The target was a nonstructural protein from Microvirus sp., possibly a single domain of it, and the binder was an antibody Fv with a heavy chain (HC) and a light chain (LC).

Target sequence: MQTKAGSLRQNKLLNEVKMQVKLYTIRDTVAGECGPVFTAKNDGVAIRQACLLLHDPSLDVSDYALYCLGTFETESMEFLEKTPYEIDIIIAYKAFSERMETVNAMNTYVKEVK

Starting Fv: VH: QVQLQESGPGLVAPSQSLSITCTVSGFSLTDSIVNWVRQPPGKGLEWLGMIVGEENTYYNSALKSRLSISKDNSKSQVFLKMNSLHTDDTARYYCARAYRRRLDYWGQGTTVTVSS VL: DIVLTQSPASLSASVGETVTITCRASGNIRKSLAWYQQKQGKSPQLLVYYASKLADGVPSRFSGSGSGTQYSLKINSLQPDDFGSYYCQHSGLFYTTFGGGTKLEIK

The two are predicted to dock like this:
């Protein structure tokens, strides 16, 4: 109780003092360009955002890479982590695409039956 | 069973703000892209903006300073707000789902008239 | 951002005729182009996606084609129900854009 309550208050206070967002971009590796910077709470959310944007038959997902550019603290206007790293999206994209195709097929079936 | 339905104010005075609600069903807002599109009477389709997944929004650059798109996942609603209305903002306003870069489901649209 | 130039702006044709509407992109869009039909007073409806794929329920007398920067929608054997407006559409990663539209009227 005391330890749990104290840890909860500490986490709450940290969240209230600092607003941190992680910054990402999608790089077109063929063109050698990056898209606009976007924010996400964590890498998982950023992967989902990238999958949504890249889900199109005109695109080859292997031509693109997701990068985390760092963590931005909004009050101080500082990057807390400045070393960019690549996030592999290929496996997540395949799972995403299969799930979306299944959901879309179910929607079409229900529409036709009704 | 994917459906979208717009609800708006109908008549709004110039210089005021417009708020339109898009209520959706049959799909998850967190796994989707919803677009706002308008059409002035007798004219073509104009893209206003979109909300992608959880909270990322993108806007038509010509209108960006006056637009705000948001959502409430628990109510299955997407919101469009446009400030500083002009009579030229009179149009039918649509929300539409994007799937693989095409707008496969559209709402019926709601007409907003900006007039004194 | 990609700009779509649609032509003609208006077109008159008779039932039974074949018409073609064109959409030119300002850069290579790799067949990421859709066509919509809008009947008066109604919402747009998807006809064609990925340049040439027919949406469910669309009659085969509609066909889309094109690649690179040049795209077209062809309507064979026009029916009375085909009159209305037609729009091409492209989406980049972070935006959506439409052609100016083509109003197809009965002659």

Numbering runs sequentially along each chain, and residues without an HC or LC label belong to the target. The site comprised a helical face bearing R48, Q49, L52 and L53, the adjoining H55–L59 loop, G35, P36 and F38, and a second helical stretch around R99–N104. All structures and outcomes were computed, and none was confirmed by experiment. Each design was built on and compared with the reference, the best design up to that point.

Per the model, LC R30S with LC F94V probably left recognition of the target intact. LC position 30, in CDR-L1, only grazed S58 as either arginine or serine. In CDR-L3, LC F94 had lain against G35, P36 and L53, whereas the smaller valine reached only P36. HC R101 gained contact with L53, which may have compensated. The reference was unchanged.

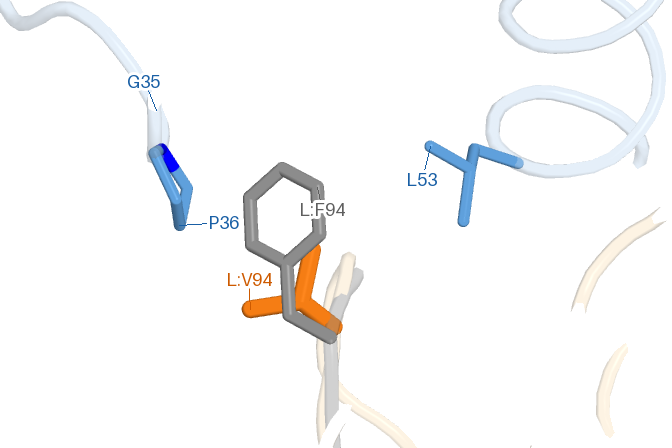
LC F94V near target G35, P36 and L53, with the old side chain gray, the new one orange and target residues blue. Throughout, dashed lines are the polar contacts of just the one model drawn; some don't hold up in repeat predictions, and the text doesn't count them.

Owing to HC D31G and HC Y99A, the predicted complex weakened greatly. HC D31 in CDR-H1 had formed a salt bridge with R99, and HC Y99 in CDR-H3 had rested against H55 and N104. The mutant could not be placed reliably. Losing a charge pair and an aromatic surface together was a plausible cause, but their shares were unresolved, and both mutations were dropped.

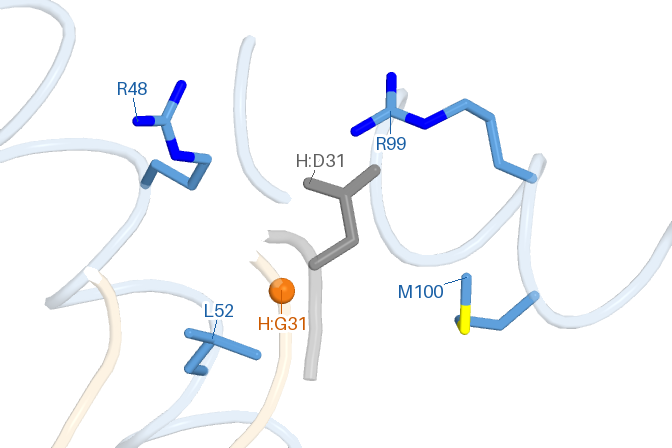
HC D31G with target R48, L52, R99 and M100.

HC E54V brought no appreciable change in predicted binding and was not kept. This CDR-H2 residue exchanged a salt bridge with R48 for nonpolar contact with V45, while its backbone hydrogen bond to Q49 persisted. The salt bridge therefore appeared replaceable.

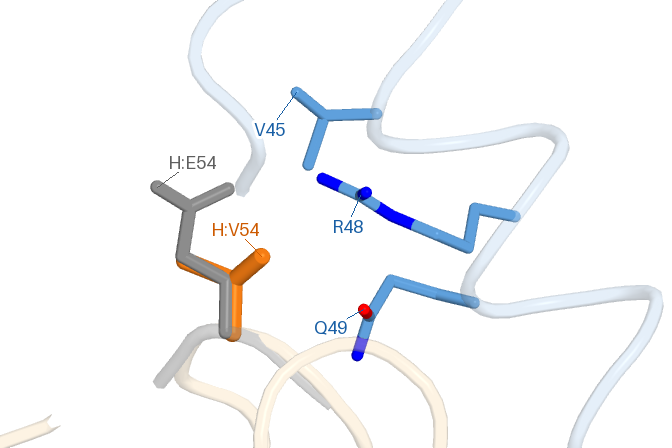
HC E54V with target V45, R48 and Q49.

The binder with LC R30N was expected to bind more avidly and became the reference. Where arginine had only brushed S58, asparagine formed a hydrogen bond to its backbone. The short amide probably suited this loop edge in a way that arginine and the earlier serine had not. The gain came despite the loss of a hydrogen bond from HC N56 to the T39 backbone.

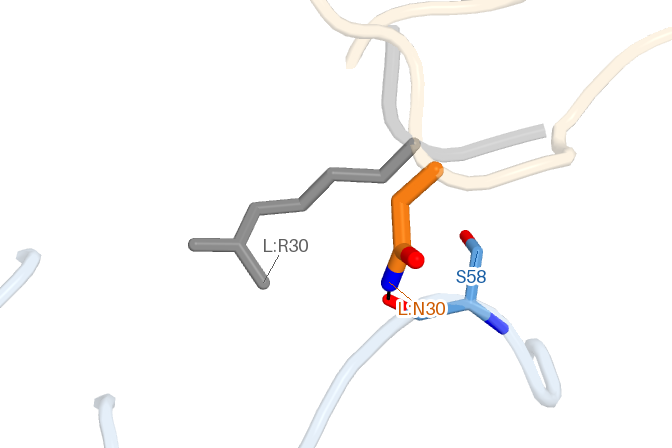
LC R30N beside target S58.

Carrying HC S32V and LC F94K, the Fv was predicted to be a far weaker binder, and the pair was discarded. HC S32 had made only marginal contact with L52, while LC F94 had covered G35, P36 and L53. No dependable binding pose emerged. A charged lysine would be expected to suit that nonpolar patch poorly, although the valine could also have disturbed CDR-H1.

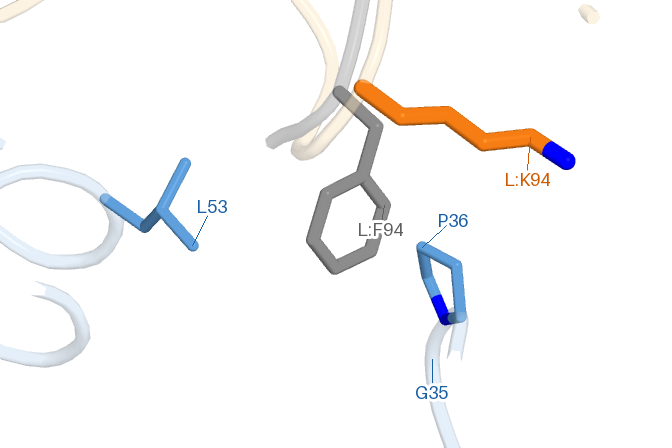
LC F94K with target G35, P36 and L53.

In the model, HC R100M probably enhanced recognition, and it was carried forward. Methionine preserved this CDR-H3 position's packing against H55 and P57 but gave up the salt bridge with E101, and HC Y105 gained contact with K111. A flexible, uncharged side chain may have fitted against the two rings without the cost of partly burying a charge.

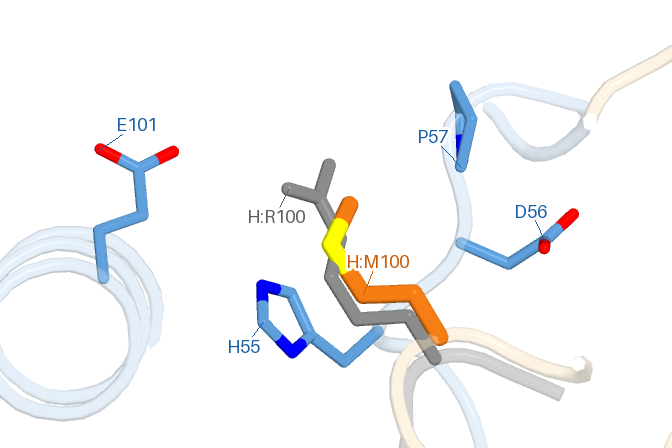
HC R100M with target H55, D56, P57 and E101.

With HC M100F and LC L93Y, the computed complex weakened sharply. Phenylalanine kept the contacts with H55 and P57 and added D56. In CDR-L3, LC L93 had nestled among L53, L54 and Y64; tyrosine retained only L53 of these, instead touching I26 and hydrogen bonding to the I26 and G35 backbones. The new bonds may not have repaid the lost hydrophobic fit, but either ring could have been responsible, and neither was retained.

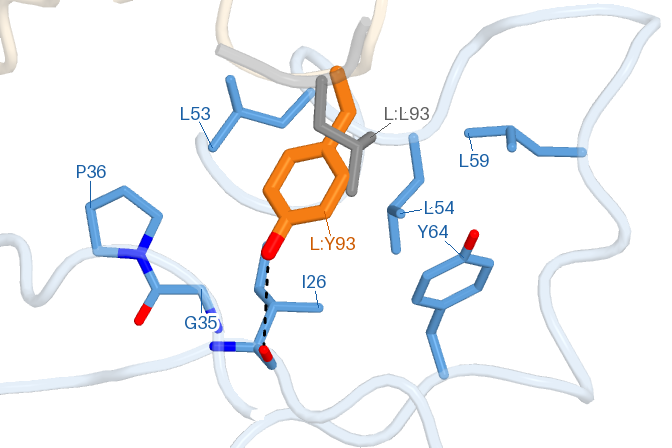
LC L93Y with target I26, G35, P36, L53, L54, L59 and Y64.

HC N56K with LC F94W produced a large predicted regression and was set aside. Lysine in CDR-H2 added Q49 to the existing F38 contact, and tryptophan touched the same residues as phenylalanine. HC R101 gained a salt bridge with D56, but the HC V52 backbone bond to Q49 disappeared, as did the contacts of LC L93 with L54 and HC Y105 with K111. The bulkier ring or the added charge may have shifted the interface.

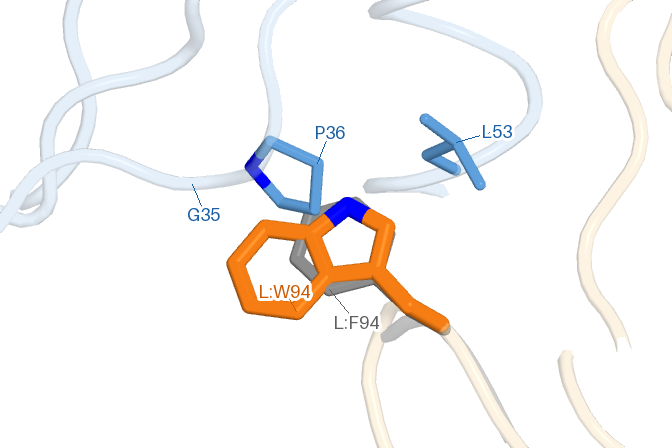
LC F94W with target G35, P36 and L53.

The binder with HC Y58F was expected to bind less avidly, so tyrosine stayed. Without its hydroxyl, this CDR-H2 ring contacted P36 instead of L53. The HC E54 backbone bond to Q49 was also lost, although HC D31 gained contact with M100. No hydrogen bond had been seen for the hydroxyl, so its role may have been to position the ring.

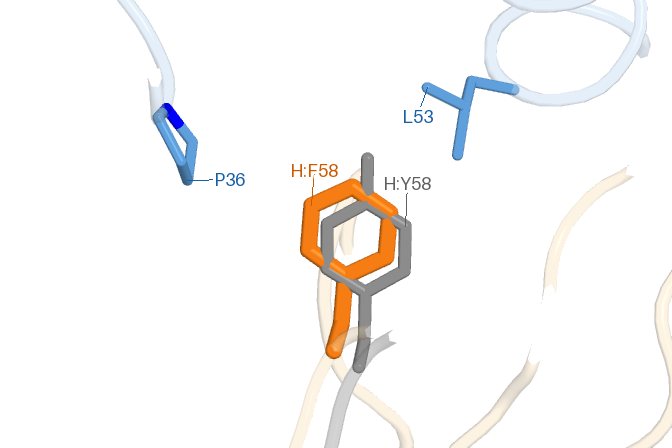
HC Y58F with target P36 and L53.

Carrying HC T30D, the Fv was predicted to bind much as the reference did, and the mutation was not adopted. Both side chains at this CDR-H1 position merely skirted R48 and L52. The added negative charge formed no salt bridge with the nearby arginine.

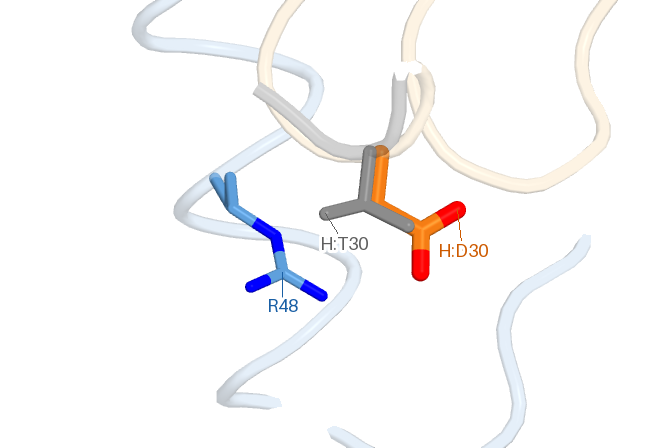
HC T30D near target R48.

According to the model, HC I33W severely impaired recognition, and isoleucine was retained. That CDR-H1 side chain had packed against L52. Tryptophan additionally reached L53 and hydrogen bonded to the L52 backbone, and HC N56 gained contact with Q49. However, HC E54 lost its backbone bond to Q49 and LC L93 lost L54, suggesting that the large indole displaced neighboring loops from the helix.

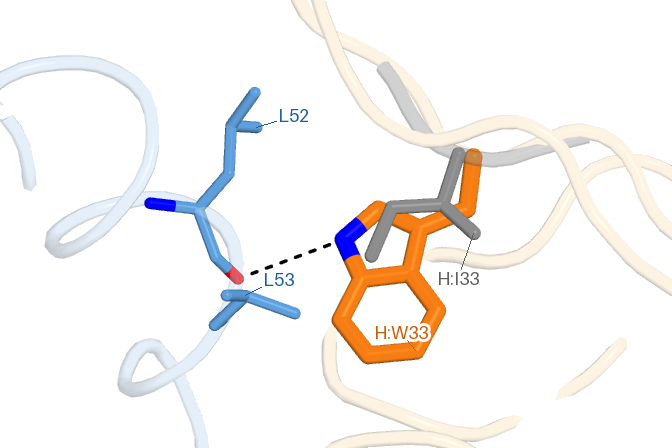
HC I33W with target L52 and L53.

With HC N56Q, the predicted complex held about as before. The longer amide kept F38, reached Q49 and restored the hydrogen bond to the T39 backbone. These additions brought no evident benefit, and the reference stood.

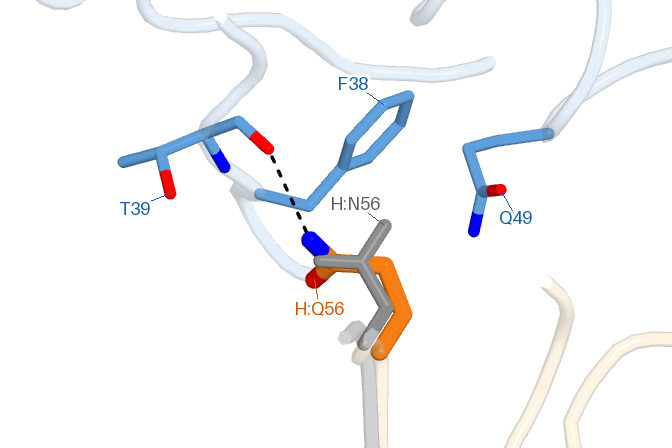
HC N56Q with target F38, T39 and Q49.

HC N56L with LC F94Y gave a predicted improvement, and both entered the reference. Leucine lay against F38 and Q49, while tyrosine preserved the contacts with G35, P36 and L53. A backbone hydrogen bond to Q49 passed from HC V52 to HC E55, and HC Y105 left K111. Lysine and glutamine had also reached F38 and Q49, so any benefit from leucine probably lay in its nonpolar character. The gain could not be assigned to either mutation alone.

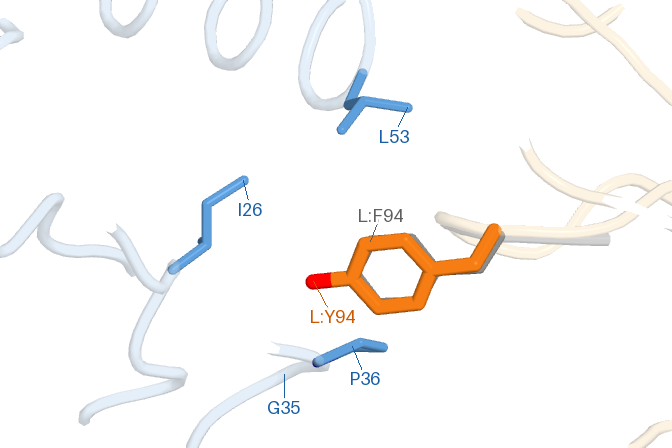
LC F94Y with target I26, G35, P36 and L53.

The binder with HC R101A was expected to bind about as avidly as the reference, which was kept. Arginine in CDR-H3 had touched D56 and L59, and alanine touched only D56. The long, charged side chain thus seemed to contribute little overall.

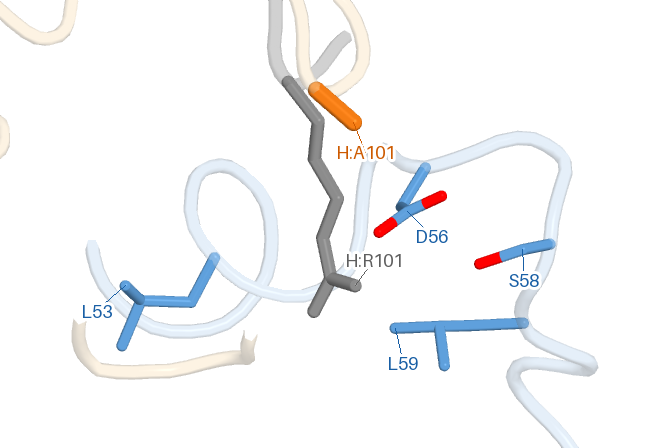
HC R101A with target L53, D56, S58 and L59.

Carrying LC Y94L, the Fv was probably a weaker binder in the model, and tyrosine remained. Leucine kept P36 and L53 but lost G35, and LC L93 lost L54. HC R101 left L59, gaining a salt bridge with D56 and a hydrogen bond to the L53 backbone. A flat ring may have covered G35 and P36 better, although valine had been tolerated in an earlier background alongside LC R30S.

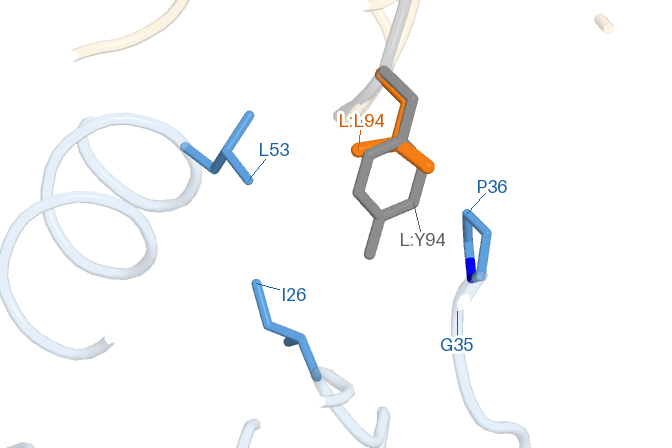
LC Y94L with target I26, G35, P36 and L53.

Per the model, HC D31E probably left recognition intact, and it was not taken up. Aspartate had by then bridged both R48 and R99 and touched M100; glutamate kept R99 and M100 but not R48. HC R101 traded its L59 contact for a hydrogen bond to the L53 backbone. Either acid appeared adequate.

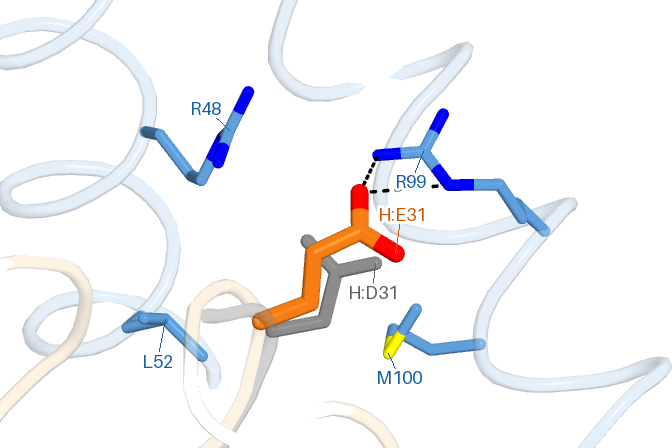
HC D31E with target R48, L52, R99 and M100.

The best design overall combined LC R30N, HC R100M, HC N56L and LC F94Y. It was predicted to bind far better than the starting Fv, with a confidently modelled interface.

Final Fv: VH: QVQLQESGPGLVAPSQSLSITCTVSGFSLTDSIVNWVRQPPGKGLEWLGMIVGEELTYYNSALKSRLSISKDNSKSQVFLKMNSLHTDDTARYYCARAYMRRLDYWGQGTTVTVSS VL: DIVLTQSPASLSASVGETVTITCRASGNINKSLAWYQQKQGKSPQLLVYYASKLADGVPSRFSGSGSGTQYSLKINSLQPDDFGSYYCQHSGLYYTTFGGGTKLEIK

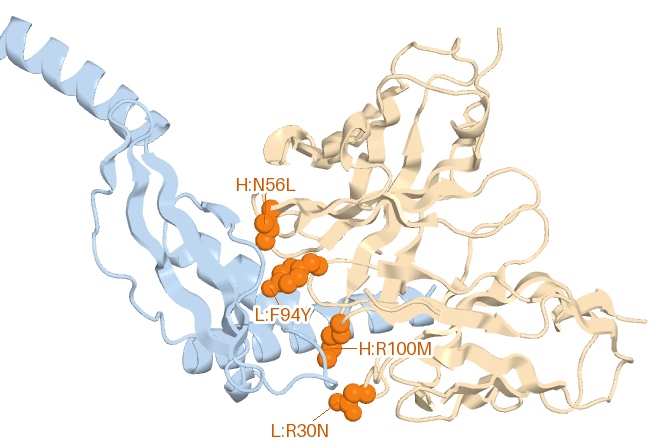
The final complex, with the target pale blue, the binder pale orange and side chains that differ from the start shown as orange spheres.

The predictions favored closely fitted, largely nonpolar coverage of L52, L53, L54 and the G35–P36 patch, supplied by aliphatic HC I33, HC V52 and LC L93 and by tyrosines at HC 58 and LC 94. Along the H55–S58 loop, they favored flexible, uncharged methionine at HC 100 and a short amide at LC 30 that could bond to the S58 backbone. Leucine at HC 56, against F38, was supported only jointly with LC Y94. An acid at HC 31 facing R99 and the HC Y99 ring against H55 and N104 appeared worth preserving, although they were removed only together. HC positions 30, 54 and 101 tolerated the substitutions tried.

The predictions disfavored tryptophan at HC 33, phenylalanine at HC 58 and leucine at LC 94. Paired mutations also cautioned against lysine at HC 56 or LC 94, tryptophan at LC 94, and aromatic rings at HC 100 and LC 93. Added hydrogen bonds and salt bridges were unreliable guides, and every design in which LC position 93 was seen to lose contact with L54 had weaker predicted binding.